# A nanobody against a Fonsecaea EthD domain-containing protein

The starting design was a nanobody (VHH) that rested mainly on its CDR2 loop, helped by CDR1, against an EthD domain-containing protein from Fonsecaea. All structures and binding effects described here were computed, and only experiments could confirm them.

Target sequence: MTVTQVYVLYKAPHLTADQFKHHYETSHAPLVRELVGDKAELPLLYKRHYVVKQGDAPPAPGVASVDFDAITTLVFRDQAAADKFAEVITRPGNKERAEADSAKFLDLSRGGAVLVETSEKF

Starting nanobody: QVQLVESGGGLVQAGGSLRLSCAASGSLSPFGRMGWYRQAPGKQRELVAAIFGYIWTYYADSVKGRFTLSRDNAKNTVYLQMNSLKPEDTAVYYCNVFNGRWYWGQGTQVTVSS

Computed backbone of the complex, before any changes:
Amino acid sequence: MTVTQVYVLYKAPHLTADQFKHHYETSHAPLVRELVGDKAELPLLYKRHYVVKQGDAPPAPGVASVDFDAITTLVFRDQAAADKFAEVITRPGNKERAEADSAKFLDLSRGGAVLVETSEKF
Amino acid sequence: QVQLVESGGGLVQAGGSLRLSCAASGSLSPFGRMGWYRQAPGKQRELVAAIFGYIWTYYADSVKGRFTLSRDNAKNTVYLQMNSLKPEDTAVYYCNVFNGRWYWGQGTQVTVSS
Repeated sequence: MTVTQVYVLYKAPHLTADQFKHHYETSHAPLVRELVGDKAELPLLYKRHYVVKQGDAPPAPGVASVDFDAITTLVFRDQAAADKFAEVITRPGNKERAEADSAKFLDLSRGGAVLVETSEKF
Repeated sequence: QVQLVESGGGLVQAGGSLRLSCAASGSLSPFGRMGWYRQAPGKQRELVAAIFGYIWTYYADSVKGRFTLSRDNAKNTVYLQMNSLKPEDTAVYYCNVFNGRWYWGQGTQVTVSS
């Protein structure tokens, strides 16, 4: 059974949305690939969804604020593949490199990650 | 529902160490967001440290190098190892968990005497 992980991410305050996307696409995502190398299966899917932000109007009264900057979806073949990926990316050296790069473009004081169940049926 | 139980607070001399624990009941994502906030008398609650995903750990500048956040996914427990404590670390420390909603612990007092 596949494992789907969803991350809710906030850009670093000093970046524009374009700079945030640029760093994620040109630095962070390639770094994750490099650190995994051939030591674990790559995820079946590694999608980065960037919120399209139009206008600056505050949310309507009584409406929950939706203010994150990206959602990232990772899909693994099974739990064992997800576990191996996690083990490799968190090895000493790898973890420090990934954390340092994350600090350049993420506001890590915000955000989160969840496991999700996926339904695609109409 | 998630219930959080904090422990490990107390009185300690400056330079000393404490280890806070936060055990979560209920079902949690093994890489979901867990962390610690603190509130000193007369001050706003501030984020101290948090972890989510596999690699994303945050530390406030005031605690970097002194505090270490760790996580035992099998026990649904997060730990805050606090070393080289200073009087300005005196506060009520609150565990915080996100699992679809935000959950807060009741708080544990940390008092650092000079």

Numbering runs sequentially along each chain and follows no antibody scheme. In CDR1, Phe31 lay on target strand residues Gln5, Ala113, Val114 and Leu115, while Arg33 hydrogen-bonded to the backbone of a target loop at Leu108, Ser109 and Gly111. In CDR2, Phe52 and Trp56 spanned strand and loop, Tyr54 and Ile55 reached the helices, and Tyr58 joined framework Leu47 against the loop.

Each trial made one nanobody mutation in the working design, meaning the best design so far.

## The CDR2 aromatics and Arg33

In trial 1, Phe52Val was predicted to impair binding. The phenyl ring had covered target Leu9, Leu108, Gly111 and Gly112, whereas valine touched only Tyr7 and Gly112. The nanobody's Arg33 also lost its hydrogen bond to target Leu108. Valine was probably too short to bridge strand and loop.

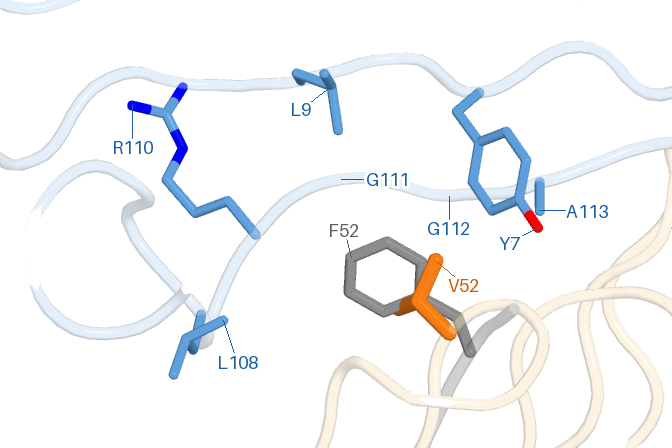
Phe52Val near target Leu9, Leu108 and Gly112, with the old side chain in gray, the new one in orange and target residues in blue. The close-ups each come from a single predicted structure, whose polar contacts are dashed; the text follows the consensus of the predictions, so the two can differ.

Tyr54Trp, in trial 2, was expected to reduce affinity. Tyrosine had touched target Ala86 and both packed against and hydrogen-bonded to Gln5; tryptophan kept only Ala86. The nanobody's Phe31 also came away from target Ala113, Val114 and Leu115, suggesting that the larger ring disturbed the neighboring packing.

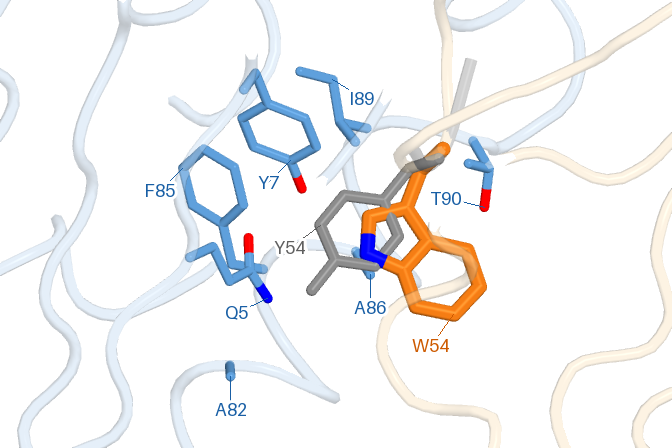
Tyr54Trp beside target Gln5 and Ala86.

Trial 3 introduced Trp56Arg, and predicted affinity was much lower. Arginine hydrogen-bonded to target His28 and still touched Leu106 and Leu108, but gave up Tyr7, Leu9 and the hydrogen bond to Ser102. A flexible, charged chain seemed a poor substitute for a ring in this largely hydrophobic site.

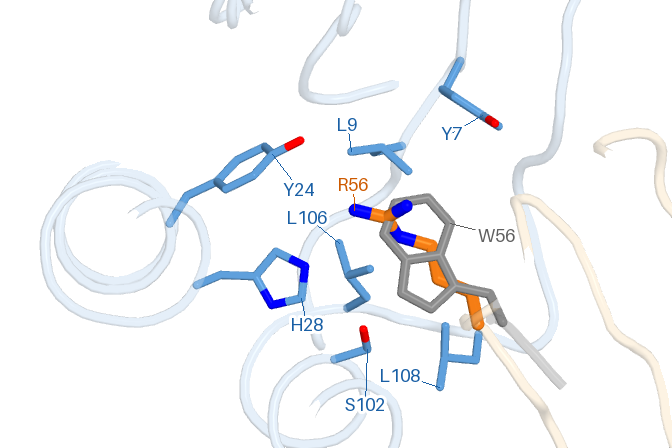
Trp56Arg among target Tyr7, His28, Leu106 and Leu108.

With Arg33Trp, trial 4 scored far below the working design, and the complex could not be modelled reliably. Arginine's guanidinium group can donate hydrogen bonds to several backbone carbonyls at once, which a bulky indole with a single donor could hardly have reproduced along the target loop.

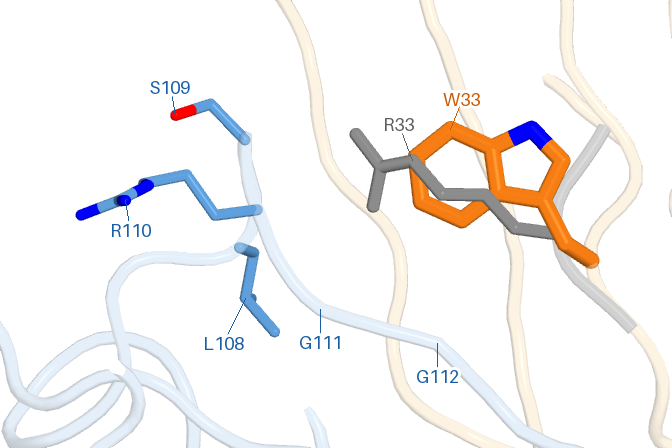
Arg33Trp at target Leu108, Ser109 and Gly111.

Phe52Asn, in trial 5, was predicted to destabilize the complex greatly. No dependable binding arrangement emerged, so the new contacts were unknown. A small polar amide presumably could not replace the ring's packing on target Leu9 and Leu108.

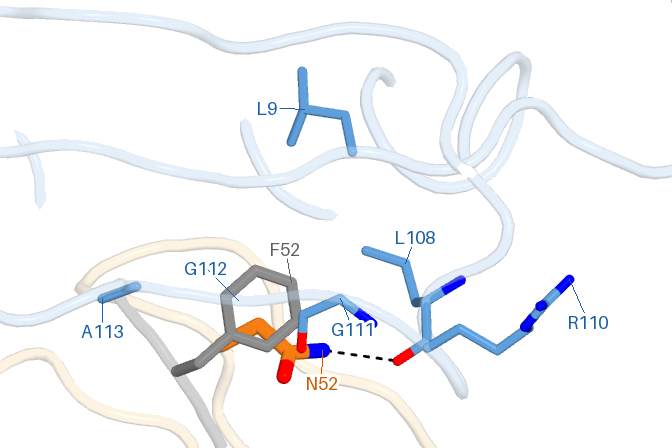
Phe52Asn near target Leu9, Leu108 and Gly111.

## The helical side and the flank of CDR2

Trial 6 tested Ile55Thr, which left predicted affinity about the same. Threonine kept isoleucine's contacts with target Ile89 and Ala98 and added Thr90 and Lys95. This helical surface apparently accepted either branched side chain, and the extra neighbors brought no clear benefit. Ile55 stayed.

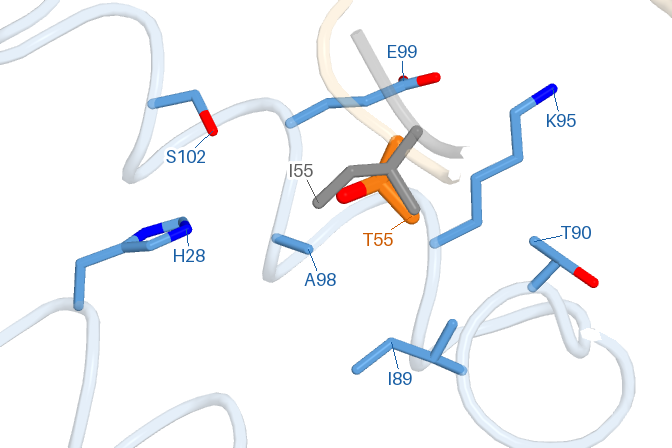
Ile55Thr among target Ile89, Thr90, Lys95 and Ala98.

In trial 7, Tyr54Phe was expected to enhance affinity, and it entered the working design. Removing the hydroxyl ended both the hydrogen bond and the packing with target Gln5, leaving Ala86, while the nanobody's Phe31 lost target Val114. These losses did not explain the gain. One possibility was that the hydroxyl cost more to strip of water than its hydrogen bond repaid.

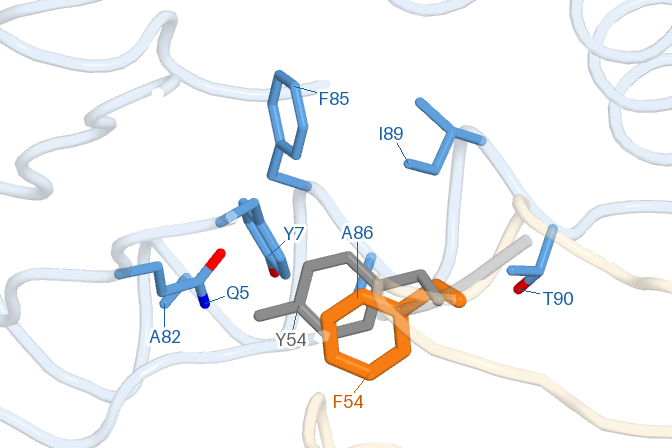
Tyr54Phe near target Gln5, Ala86 and Ile89.

Tyr58His, in trial 8, scored below the working design. Both rings lay against target Leu108 and Ser109, so the contacts gave no clear reason. The smaller, more polar imidazole may have covered the leucine less well.

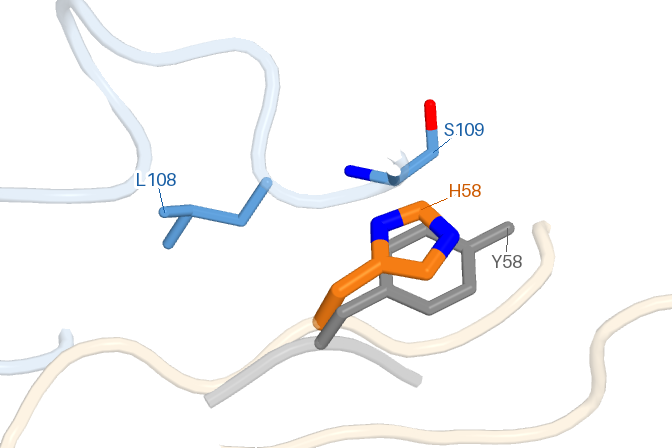
Tyr58His against target Leu108 and Ser109.

Trial 9 made Thr57Ile, which was predicted to impair binding. In the working design, threonine packed against target Glu99 and hydrogen-bonded to it. Isoleucine retained the packing but had no hydroxyl to offer the glutamate, a plausible cost in this background.

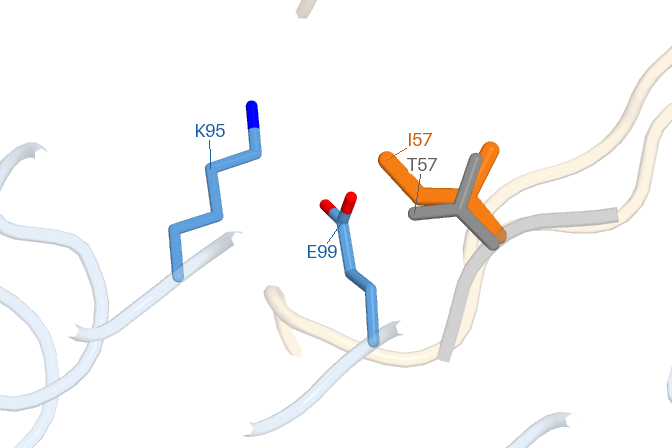
Thr57Ile beside target Lys95 and Glu99.

## CDR1 and the region around target His28

For Phe31Met, in trial 10, predicted affinity was lower. Phenylalanine was then touching target Gln5, Tyr7 and Ala113, and methionine held only Gln5. Although the nanobody's Arg33 gained a contact with target Arg110, the flexible methionine seemed to settle poorly on the strands.

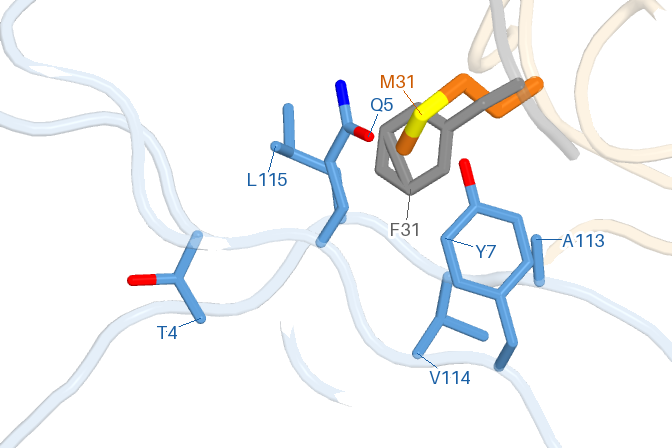
Phe31Met over target Gln5, Tyr7 and Ala113.

Trp56Tyr, in trial 11, was predicted to stabilize the complex and was carried forward. Tryptophan had by then been hydrogen-bonding to both target His28 and Ser102. Tyrosine kept the His28 bond and packed against Tyr7, His28, Ser102, Leu106 and Leu108, giving up Leu9 and the Ser102 bond. The nanobody's Phe31 and CDR3 residue Phe98 both gained contact with target Val114. A smaller ring that still carried a polar group may have let the whole nanobody sit more snugly.

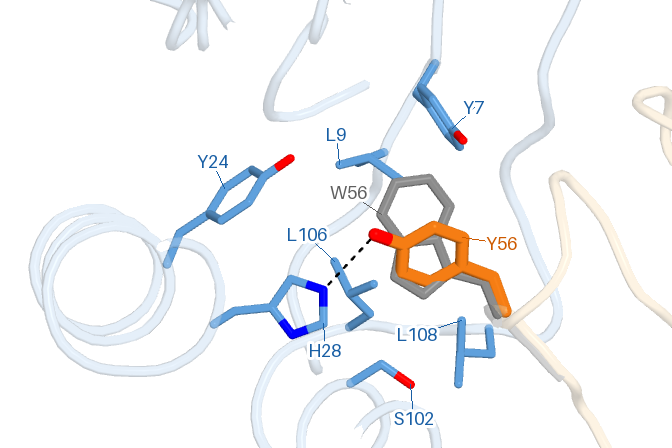
Trp56Tyr among target Tyr7, His28, Ser102, Leu106 and Leu108.

Trial 12 tried Arg33Asp, which was expected to reduce affinity sharply. It yielded no trustworthy model of the complex. Aspartate is short and negative and cannot donate hydrogen bonds to carbonyls, so it was probably unable to take over arginine's hold on the target backbone.

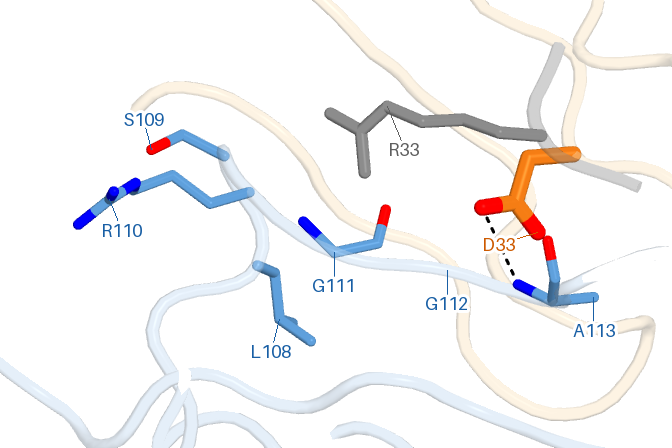
Arg33Asp at target Leu108, Ser109, Arg110 and Gly111.

Thr57Ile returned in trial 13, now alongside Tyr56, and scored about level with the working design. Isoleucine again touched target Glu99 without a hydrogen bond, and Tyr56 lost its packing on target His28. The contacts did not show why the outcome differed from trial 9, but the value of the Glu99 bond seemed to depend on context. Thr57 remained.

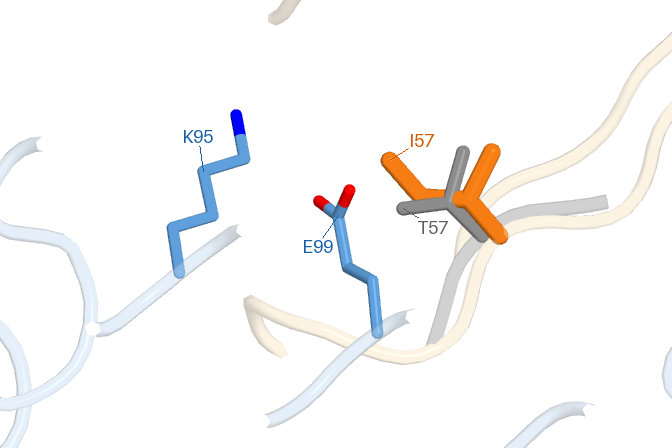
Thr57Ile near target Lys95 and Glu99 in the Tyr56 background.

In trial 14, Tyr56Glu was predicted to impair binding severely, and the nanobody could not be placed with confidence. The mutation removed the ring that had lain among target Tyr7, Leu106 and Leu108. Together with the arginine result, this suggested that the site disfavored trading an aromatic for a charge of either sign.

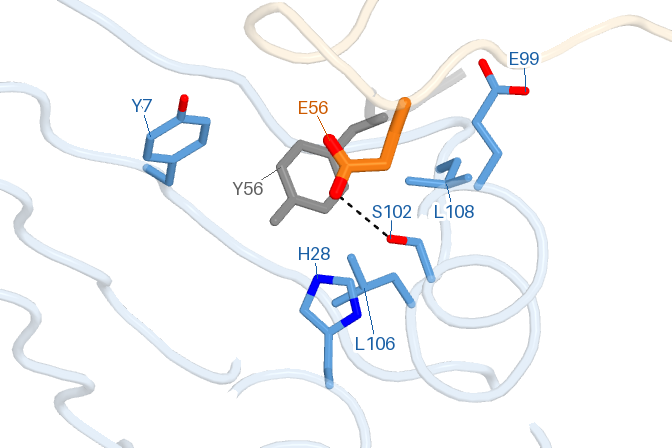
Tyr56Glu near target Tyr7, His28, Leu106 and Leu108.

## The target's strands and adjoining loop

Gly32Pro, in trial 15, was predicted to destabilize the complex. Glycine had only grazed target Ala113, and proline made no lasting contact. The nanobody's Phe31 lost target Tyr7, Ala113 and Val114, despite gains elsewhere: its Ser29 reached target Leu115, and its Phe54 reached target Gln5 and Phe85. Proline's constrained backbone probably reshaped CDR1.

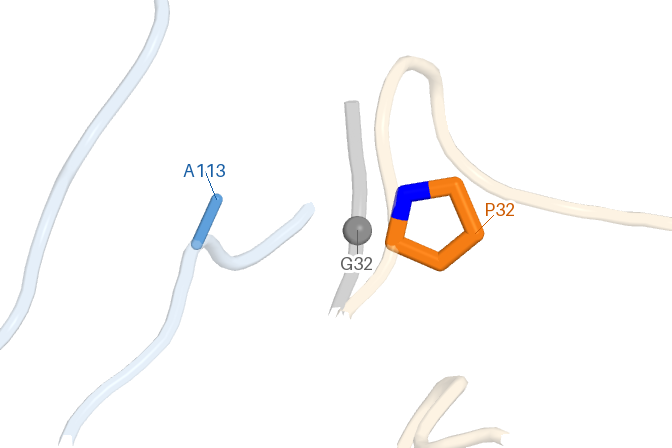
Gly32Pro beside target Ala113.

Trial 16 brought Phe31Ile, which was predicted to improve binding and joined the working design. Isoleucine gave up target Tyr7 but kept Gln5, Ala113, Val114 and Leu115, and the nanobody's Phe54 gained target Thr90. An aromatic ring was thus unnecessary here. Compact, branched isoleucine may have fitted the strands better than either phenylalanine or the more mobile methionine.

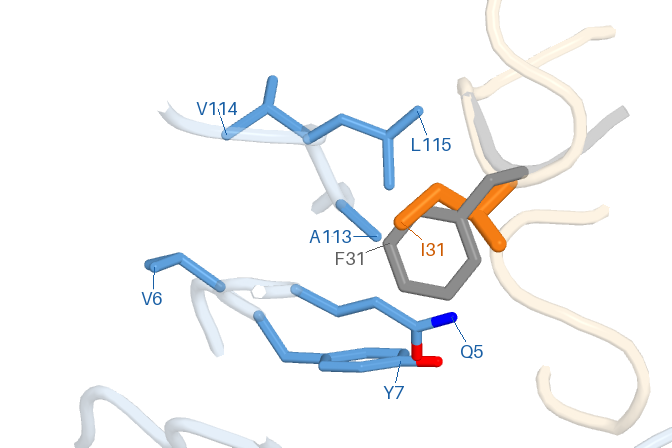
Phe31Ile over target Gln5, Ala113, Val114 and Leu115.

With Phe52Ile, in trial 17, predicted affinity was far lower. Isoleucine kept target Tyr7, Gly111 and Gly112 and added Ala113, but lost Leu9 and Leu108. The nanobody's Arg33 lost its backbone hydrogen bonds to target Leu108 and Arg110, along with its packing on Arg110. As with valine, hydrophobicity alone seemed insufficient: the flat ring probably both reached the leucines and helped position Arg33.

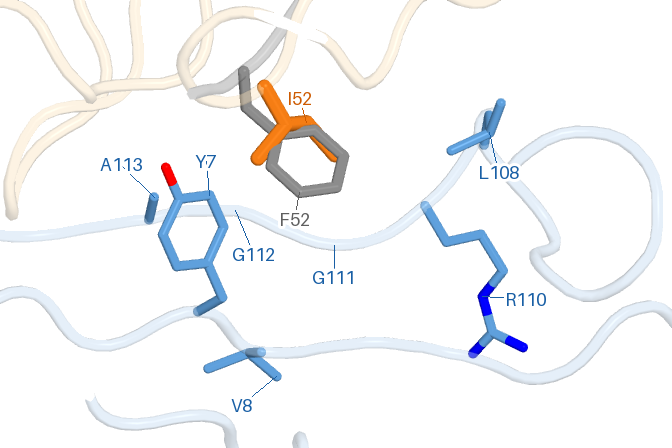
Phe52Ile near target Tyr7, Leu108, Gly111 and Gly112.

Tyr58Glu, in trial 18, was expected to reduce affinity greatly. Glutamate still touched target Leu108 and Ser109 and even added a hydrogen bond to the Ser109 backbone. However, the nanobody's Arg33 lost its backbone bonds to target Ser109 and Arg110 and its packing on Arg110. The new charge may have drawn Arg33 away, besides covering the leucine less well than tyrosine had.

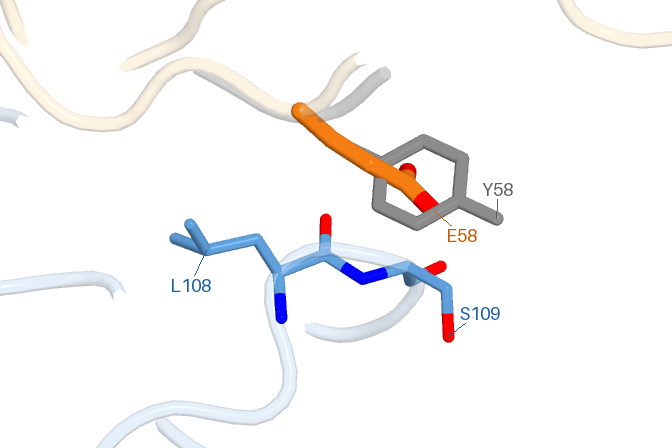
Tyr58Glu against target Leu108 and Ser109.

## The assembled interface

The best design overall combined Tyr54Phe, Trp56Tyr and Phe31Ile. It scored far above the starting nanobody, and its interface was predicted with confidence.

Final nanobody: QVQLVESGGGLVQAGGSLRLSCAASGSLSPIGRMGWYRQAPGKQRELVAAIFGFIYTYYADSVKGRFTLSRDNAKNTVYLQMNSLKPEDTAVYYCNVFNGRWYWGQGTQVTVSS

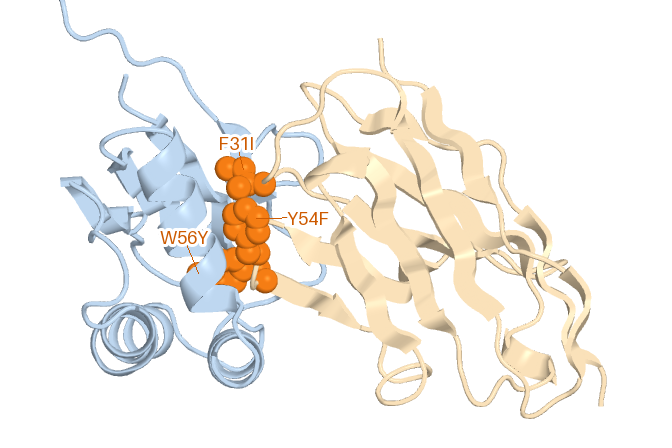
The whole final complex, with the target in pale blue, the nanobody in pale orange and the side chains that differ from the start as orange spheres.

## What this target wants from a binder

The predictions favored an interface built on nanobody positions 33, 52, 56 and 58. Arg33 held the backbone of the target loop from Leu108 to Gly111, and Phe52 bridged that loop to target Tyr7 and Leu9. Position 56 did best with tyrosine, which combined aromatic packing with a hydrogen bond to target His28. Tyr58 was preferred over target Leu108 and Ser109.

Around this core, the predictions favored moderately sized hydrophobic side chains: Ile31 on the strands and Phe54 against target Ala86 and Thr90. Position 55 accepted isoleucine or threonine, and threonine at 57 matched or exceeded isoleucine beside target Glu99.

They disfavored replacing Arg33, removing the ring at 52, and putting a charge at 56 or glutamate at 58. Smaller penalties came with methionine at 31, proline at 32, tryptophan at 54 and histidine at 58. A new hydrogen bond did not by itself raise predicted affinity, and each side chain had to be judged also by what it did to its neighbors.